# Interface replacements in an antibody Fv designed against acyl carrier protein

The target was acyl carrier protein from Pseudomonadota.

Target sequence: MSPVSQILSDSLATILENVSTETPIEFNSDTNILDFVDSFAIVDLLLETEGRLETEFGRYVPLADDTIFDAEKSPLRKWSTWISYVESRLAE

Starting Fv, numbered sequentially along each chain: VH: QVQLQQSGAELMKPGASVKISCKATGYNFRLGRMEWVKQRPGHGLEWIGEIVPAYDIVHYNEKFKGKATFTADKSSNTAYMQLSSLTSEDSAVYYCARKKRSSYSPIDYWGQGTSVTVSS VL: DIKMTQSPSSMYASLGERVTITCKASQDIFYNINWFQQKPGKSPKTLIYRTTKLEDGVPSRFSGSGSGQDYSLTISSLEYEDMGIYYCLQISEFPLTFGSGTKLEIK

All structures and binding outcomes described here are computer predictions, not measurements.

## The heavy-chain loops and the target's acidic helix

The first mutant changed heavy valine 52 to methionine and heavy tyrosine 104 to asparagine, and ranked far lower than the starting design, which remained the reference. Heavy Val52 had grazed target Val43 and Leu47, while heavy Tyr104 had rested against target Asn18. The mutant could not be placed reliably on the target, so its new contacts were unknown.

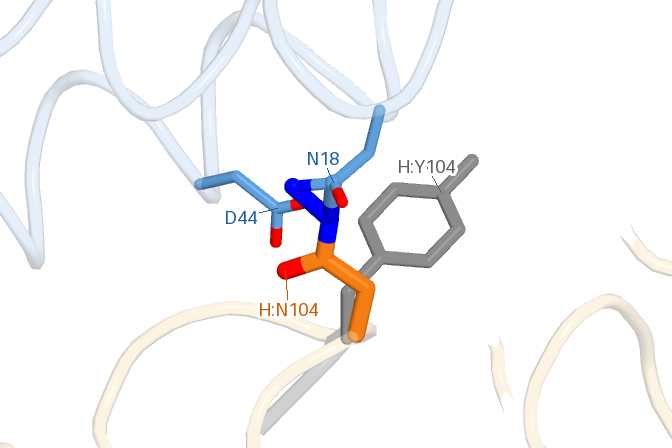
Heavy tyrosine 104 to asparagine near target Asn18 and Asp44, with the old side chain gray, the new one orange and target residues blue. The close-ups each come from a single predicted structure, whose polar contacts are dashed; a bond that most other predictions lack is treated as absent in the text.

Changing heavy arginine 33 to asparagine, tyrosine 55 to phenylalanine and arginine 101 to leucine greatly reduced predicted binding. In the reference, heavy Arg33 and Arg101 formed salt bridges with target Asp44 and Glu48, respectively, and heavy Tyr55 hydrogen-bonded to target Glu50. No dependable complex emerged, perhaps because these acidic residues lost their partners together.

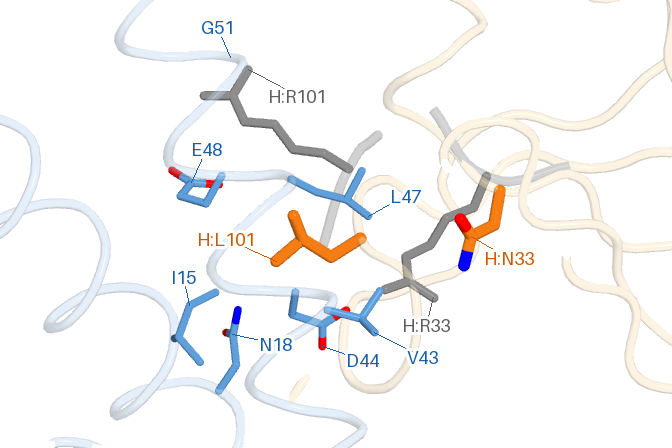
Heavy arginine 101 to leucine and arginine 33 to asparagine, with target Asp44, Leu47 and Glu48.

A mutant combining heavy tyrosine 55 to asparagine, isoleucine 57 to leucine and tyrosine 104 to asparagine ranked far lower. Heavy Tyr55 had lain against target Leu46, Leu47 and Ala64, and heavy Ile57 against target Val43. Asparagine offers little of tyrosine's reach or packing surface, which may explain why the binding mode became uncertain.

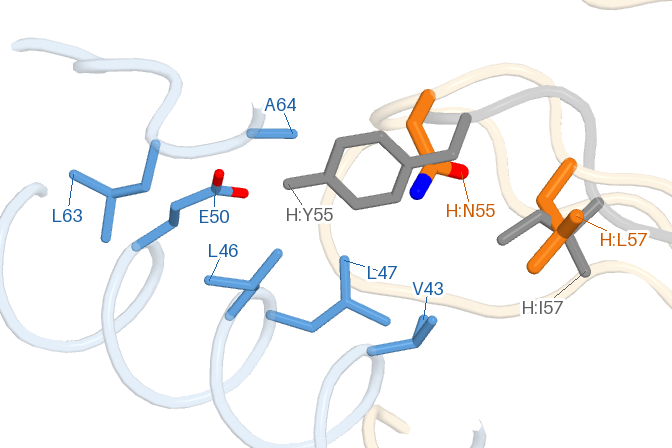
Heavy tyrosine 55 to asparagine and isoleucine 57 to leucine, beside target Val43, Leu47 and Glu50.

The replacements heavy asparagine 28 to isoleucine, arginine 33 to leucine and tyrosine 104 to alanine were predicted to diminish binding sharply. Nonpolar side chains could supply neither the hydrogen bond from heavy Asn28 to target Glu54 nor the salt bridge to target Asp44. Without a trustworthy structure, the cost of each could not be separated.

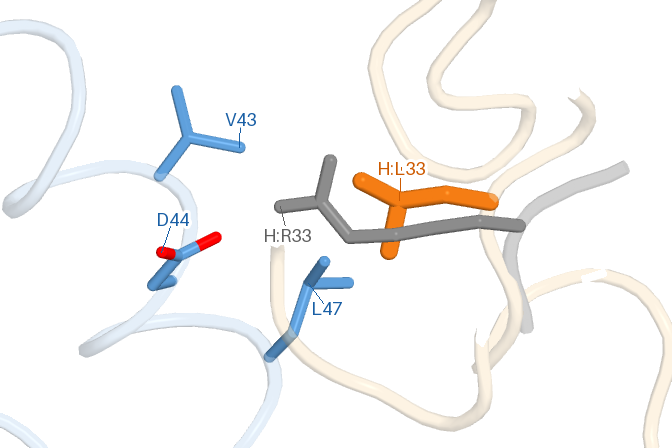
Heavy arginine 33 to leucine, facing target Val43, Asp44 and Leu47.

With heavy tyrosine 55 changed to tryptophan, isoleucine 57 to valine and histidine 59 to tyrosine, predicted binding was reduced. Heavy Trp55 kept the hydrogen bond to target Glu50, but heavy Val57 fell short of target Val43, and heavy Tyr59 gave up the histidine's contact with target Phe40. Heavy Leu31 also lost its packing against target Glu50, Gly51 and Tyr60. These losses apparently outweighed a new hydrogen bond from heavy Ser102 to target Asn18.

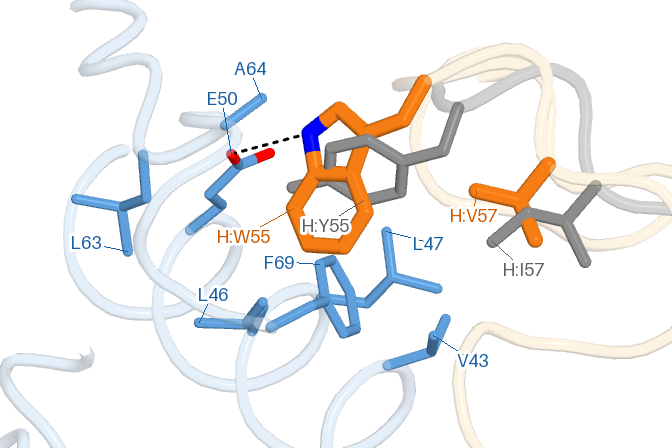
Heavy tyrosine 55 to tryptophan and isoleucine 57 to valine, with target Val43, Glu50 and Ala64.

Pairing heavy arginine 101 to lysine with heavy serine 103 to glycine gave a mutant that ranked far lower. Besides its salt bridge, heavy Arg101 had stretched across target Leu47, Glu48 and Gly51, and heavy Ser103 had bonded to target Asp44 through both backbone and side chain. Keeping the positive charge was not enough to preserve a well-defined complex in this pair.

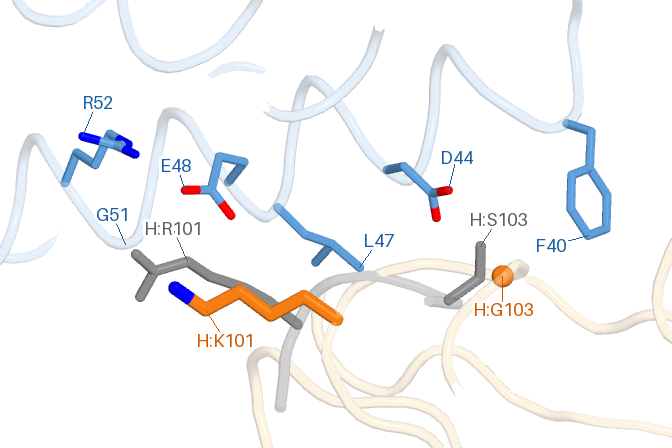
Heavy arginine 101 to lysine and serine 103 to glycine, near target Asp44, Leu47 and Glu48.

Heavy leucine 31 to methionine, serine 103 to alanine and tyrosine 104 to lysine together reduced predicted binding markedly. Heavy Leu31 had nestled against target Glu50, Gly51 and Tyr60. The other replacements removed a hydroxyl directed at target Asp44 and a ring resting on target Asn18. The resulting model was too uncertain to show which change mattered.

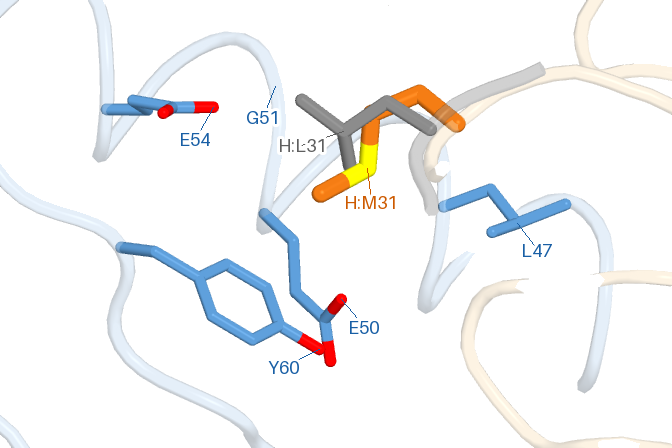
Heavy leucine 31 to methionine, among target Glu50, Gly51 and Tyr60.

The mutant carrying heavy arginine 33 to aspartate, tyrosine 55 to asparagine and serine 103 to arginine ranked far lower than the reference, still the starting design. No credible placement was found. An aspartate where arginine had paired with target Asp44 would be expected to repel it, and losing the ring beside target Leu46 and Ala64 may have added to the cost.

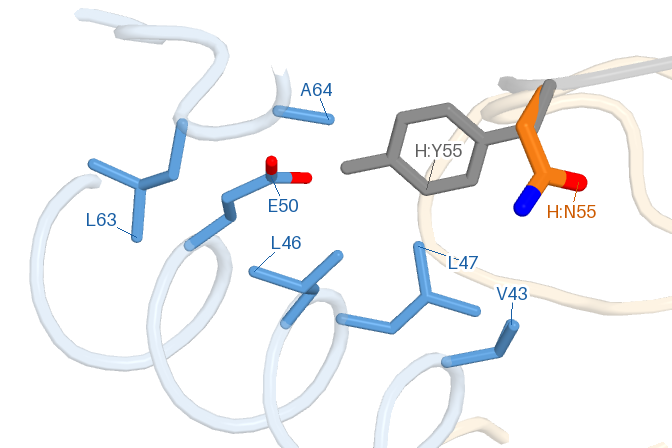
Heavy tyrosine 55 to asparagine near target Leu46, Glu50 and Ala64, with the mutant laid onto the reference pose.

## Heavy- and light-chain loops around target Phe40 to Glu50

Changing heavy arginine 33 to tyrosine, heavy arginine 101 to serine and light phenylalanine 94 to tyrosine was predicted to boost binding, and this mutant became the reference. Heavy Tyr33 exchanged the salt bridge with target Asp44 for a hydrogen bond and added packing against target Val43 and Leu47. Heavy Ser101 hydrogen-bonded to target Glu48 and still touched Leu47, without placing a like charge near target Arg52. Light Tyr94 reached target Phe40, whereas the phenylalanine had made no lasting contact.

Heavy Tyr55 did lose contact with target Leu47. Although no replacement was tested alone, the result suggested that hydrogen bonds combined with packing could suit this surface better than the original salt bridges.

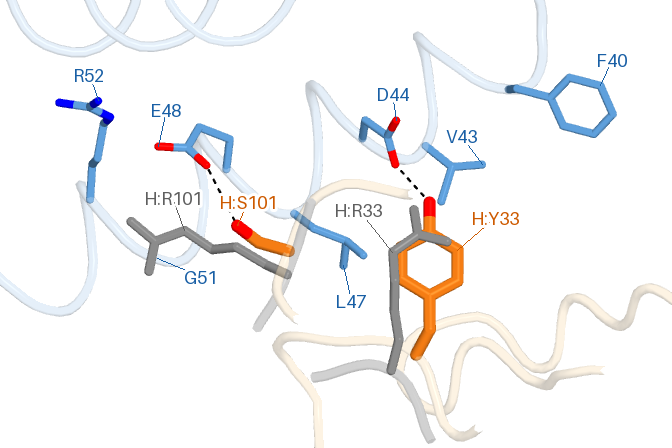
Heavy arginine 101 to serine and arginine 33 to tyrosine, with target Val43, Asp44, Leu47, Glu48 and Arg52.

On this background, heavy alanine 54 to proline, heavy tyrosine 55 to phenylalanine and light arginine 50 to lysine reduced predicted binding. Heavy Phe55 packed broadly along the helix but lacked the hydroxyl for target Glu50, a plausible source of the decline. Heavy Pro54 stayed peripheral, and light Lys50 lost the arginine's faint contact with target Glu17 and Asn18. Heavy Leu31 also left target Tyr60, although heavy Arg30 gained a salt bridge with target Glu54.

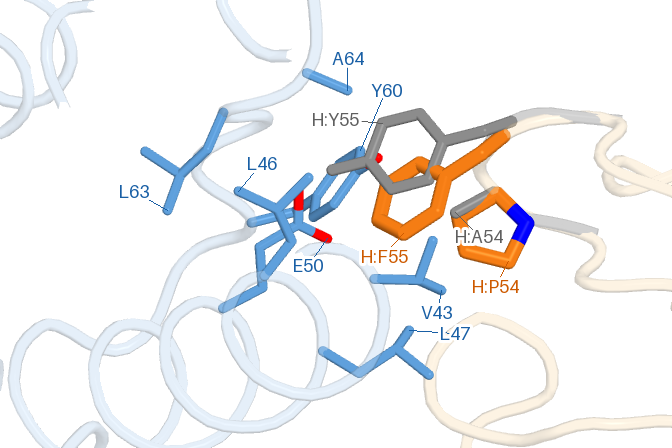
Heavy tyrosine 55 to phenylalanine and alanine 54 to proline, near target Leu47, Glu50 and Tyr60.

A mutant with heavy tyrosine 33 changed to aspartate, tyrosine 55 to phenylalanine and tyrosine 104 to glutamine ranked far lower. The three tyrosines had bonded to target Asp44, bonded to target Glu50 and covered target Asn18 and Val19, respectively. No reliable arrangement remained, consistent with losing those interactions while setting one carboxylate against another.

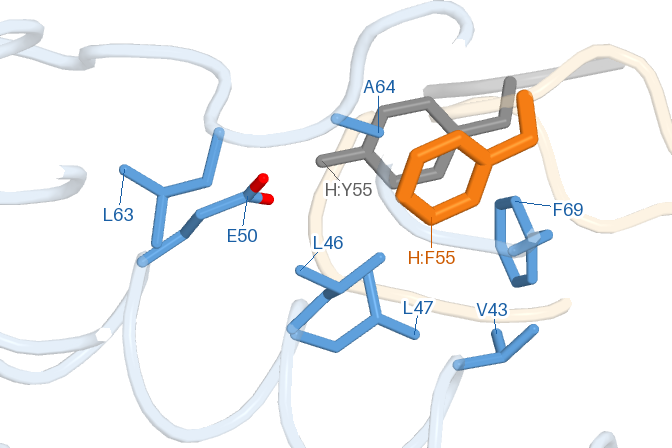
Heavy tyrosine 55 to phenylalanine near target Leu46, Glu50 and Ala64, with the mutant superposed on the reference pose.

Heavy alanine 54 to proline together with isoleucine 57 to arginine was predicted to diminish binding greatly. Heavy Pro54 only skimmed target Leu47 and Tyr60, while heavy Arg57 leaned on target Phe69, which the isoleucine had merely brushed along with target Val43. A charge may be unwelcome on this nonpolar patch, but the contacts did not explain so large a drop.

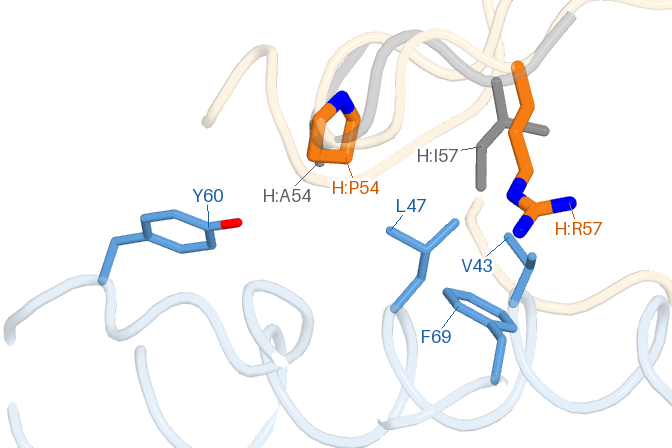
Heavy isoleucine 57 to arginine and alanine 54 to proline, with target Val43, Leu47, Tyr60 and Phe69.

## CDR-H3 and the neighboring light-chain loops

After heavy glycine 32 was changed to isoleucine, heavy serine 102 to alanine and light arginine 50 to leucine, predicted binding was essentially unchanged, and the reference was kept. Heavy Ala102 traded the serine's hydrogen bond to target Asn18 for a backbone bond to target Asp44. Neither heavy Ile32 nor light Leu50 engaged the target steadily, and gains and losses elsewhere along the helix appeared to cancel.

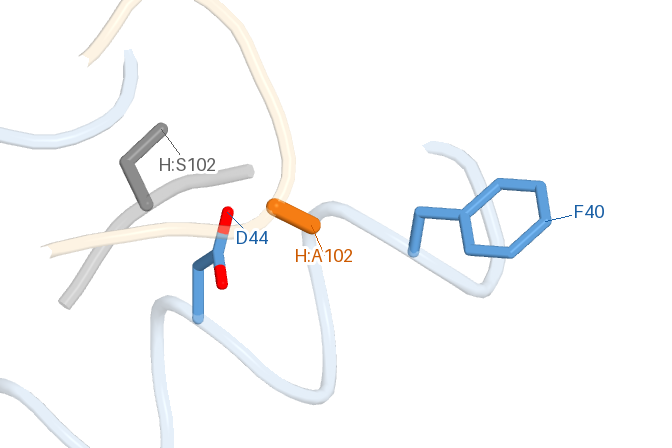
Heavy serine 102 to alanine near target Phe40 and Asp44, with the reference laid onto the mutant's pose.

The mutant combining heavy lysine 100 to arginine with light glutamate 55 to glutamine ranked higher, and both replacements were carried forward. Neither original residue had held a steady contact, and afterward only heavy Arg100 grazed target Leu47. Elsewhere, heavy Tyr55 gained a hydrogen bond to the backbone of target Ala64. The benefit may have been indirect, through loop positioning or less negative charge near an acidic target.

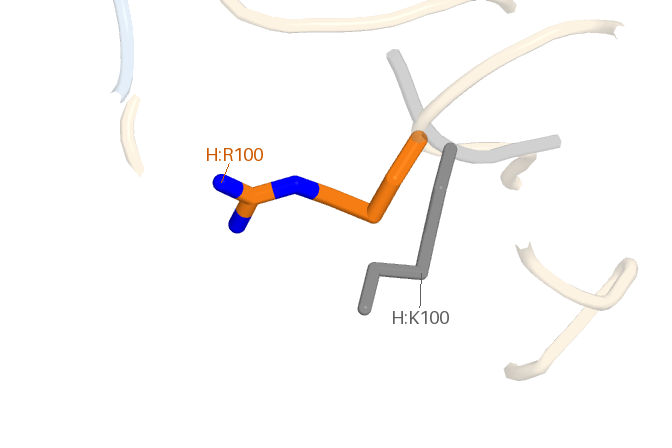
Heavy lysine 100 to arginine, with no target residue close enough to be drawn.

Heavy serine 102 to glycine, heavy serine 103 to arginine and light phenylalanine 30 to isoleucine greatly improved predicted binding, giving a new reference. Both serines had been hydrogen-bonded to target Asp44. Now the backbone of heavy Gly102 bonded to target Asn18 and Asp44, and heavy Arg103 formed a salt bridge with target Glu17. Light Ile30 spanned target Val19, Ser20 and Thr21, where phenylalanine had met only Ser20.

Heavy Tyr33 and Ser101 also gained hydrogen bonds to the target backbone. Glycine's flexibility may have let the loop settle while arginine reached a further acid, but the credit could not be divided among the three replacements.

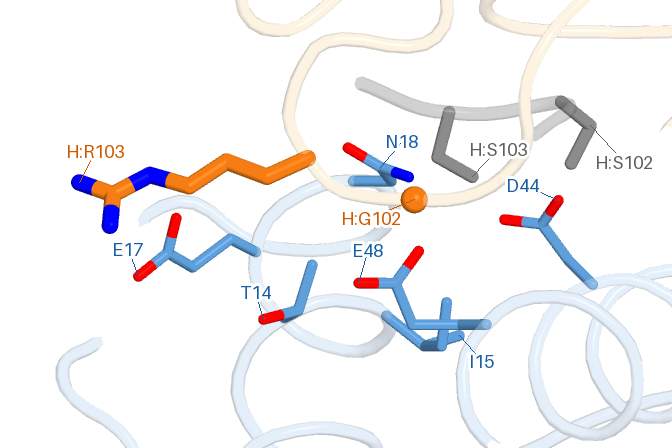
Heavy serine 102 to glycine and serine 103 to arginine near target Glu17, Asn18 and Asp44, with the earlier binder laid onto the mutant's pose.

## CDR-H1 and the surrounding contacts

Changing heavy tyrosine 33 to leucine and tyrosine 55 to arginine was predicted to diminish binding severely. Heavy Leu33 lost the hydrogen bonds to target Asp44 and scarcely reached target Leu47. Heavy Arg55 lay against target Phe69, without the tyrosine's bonds to target Glu50 and the backbone of Leu63 and Ala64. A new salt bridge from heavy Arg103 to target Asp44 evidently did not compensate.

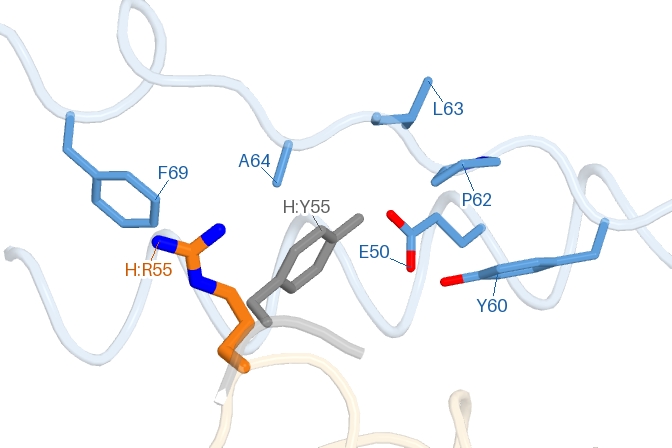
Heavy tyrosine 55 to arginine, with target Glu50, Leu63, Ala64 and Phe69.

A mutant bearing heavy leucine 31 to isoleucine, heavy arginine 103 to phenylalanine and light isoleucine 30 to tyrosine ranked far lower. The Fv shifted on the target, and heavy Ile31 met target Leu47 and Gly51 but no longer Glu50 or Tyr60. Heavy Phe103 contacted target Phe40 and Asp44 in place of the salt bridge with Glu17, while light Tyr30 made no stable contact. Loosening both flanks of the interface probably contributed.

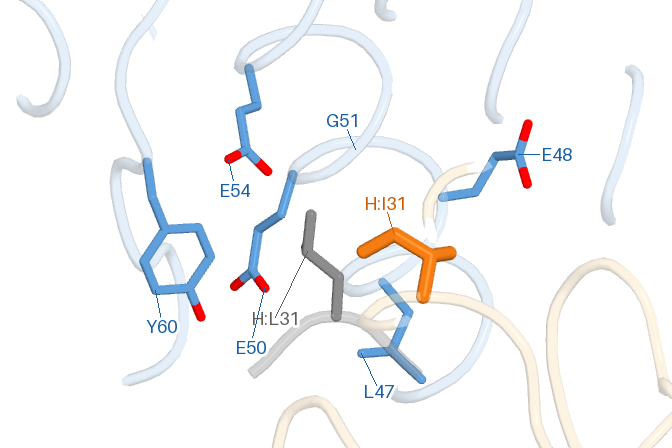
Heavy leucine 31 to isoleucine, beside target Leu47, Glu50, Gly51 and Tyr60.

With heavy arginine 30 changed to leucine, heavy tyrosine 33 to phenylalanine and light tyrosine 94 to phenylalanine, predicted binding was much reduced. Heavy Leu30 still met target Tyr60, and light Phe94 still met target Phe40. Heavy Phe33, however, lost the bonds to target Asp44 and the packing against Val43, and heavy Tyr55 and Ile57 shed contacts too. This pointed to the heavy Tyr33 hydroxyl, without isolating it.

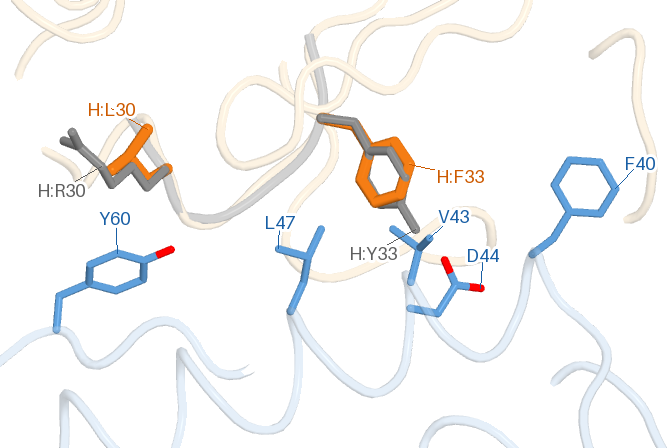
Heavy tyrosine 33 to phenylalanine and arginine 30 to leucine, with target Val43, Asp44, Leu47 and Tyr60.

## The interface as a whole

The best design ranked far higher than the start and had a confidently predicted interface. Its heavy chain carried arginine 33 to tyrosine, lysine 100 to arginine, arginine 101 to serine, serine 102 to glycine and serine 103 to arginine. Its light chain carried phenylalanine 30 to isoleucine, glutamate 55 to glutamine and phenylalanine 94 to tyrosine.

Final Fv: VH: QVQLQQSGAELMKPGASVKISCKATGYNFRLGYMEWVKQRPGHGLEWIGEIVPAYDIVHYNEKFKGKATFTADKSSNTAYMQLSSLTSEDSAVYYCARKRSGRYSPIDYWGQGTSVTVSS VL: DIKMTQSPSSMYASLGERVTITCKASQDIIYNINWFQQKPGKSPKTLIYRTTKLQDGVPSRFSGSGSGQDYSLTISSLEYEDMGIYYCLQISEYPLTFGSGTKLEIK

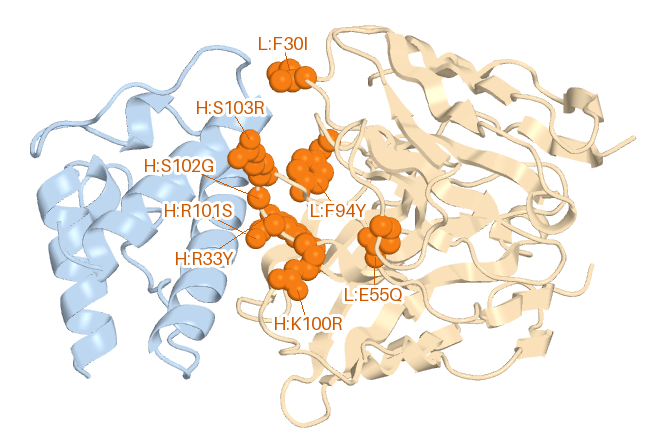
The final complex, with the target pale blue, the binder pale orange and side chains that differ from the start as orange spheres.

Along the target's acidic helix, the predictions favored side chains that both pack and hydrogen-bond: tyrosine at heavy 33 for target Val43, Asp44 and Leu47, tyrosine at heavy 55 for target Glu50 and the backbone of Leu63 and Ala64, and serine at heavy 101 for target Glu48. Nonpolar heavy Leu31, Val52 and Ile57 surrounded this core, while the rings of heavy His59 and light Tyr94 covered target Phe40. Toward target Glu17 to Thr21, the favored combination was glycine at heavy 102, a long positive side chain at heavy 103 and a branched aliphatic one at light 30.

The predictions disfavored mutants that removed the ring or hydroxyl of heavy Tyr33 or Tyr55, set an acid opposite target Asp44, or put a charge at heavy 57. Mutants replacing heavy Tyr104 also ranked far lower, although it was not among the final design's main contacts. Because replacements always came in groups, these preferences remained inferences. Overall, this acidic target favored hydroxyls and close packing at the center of the site, with a salt bridge to target Glu17 at its edge.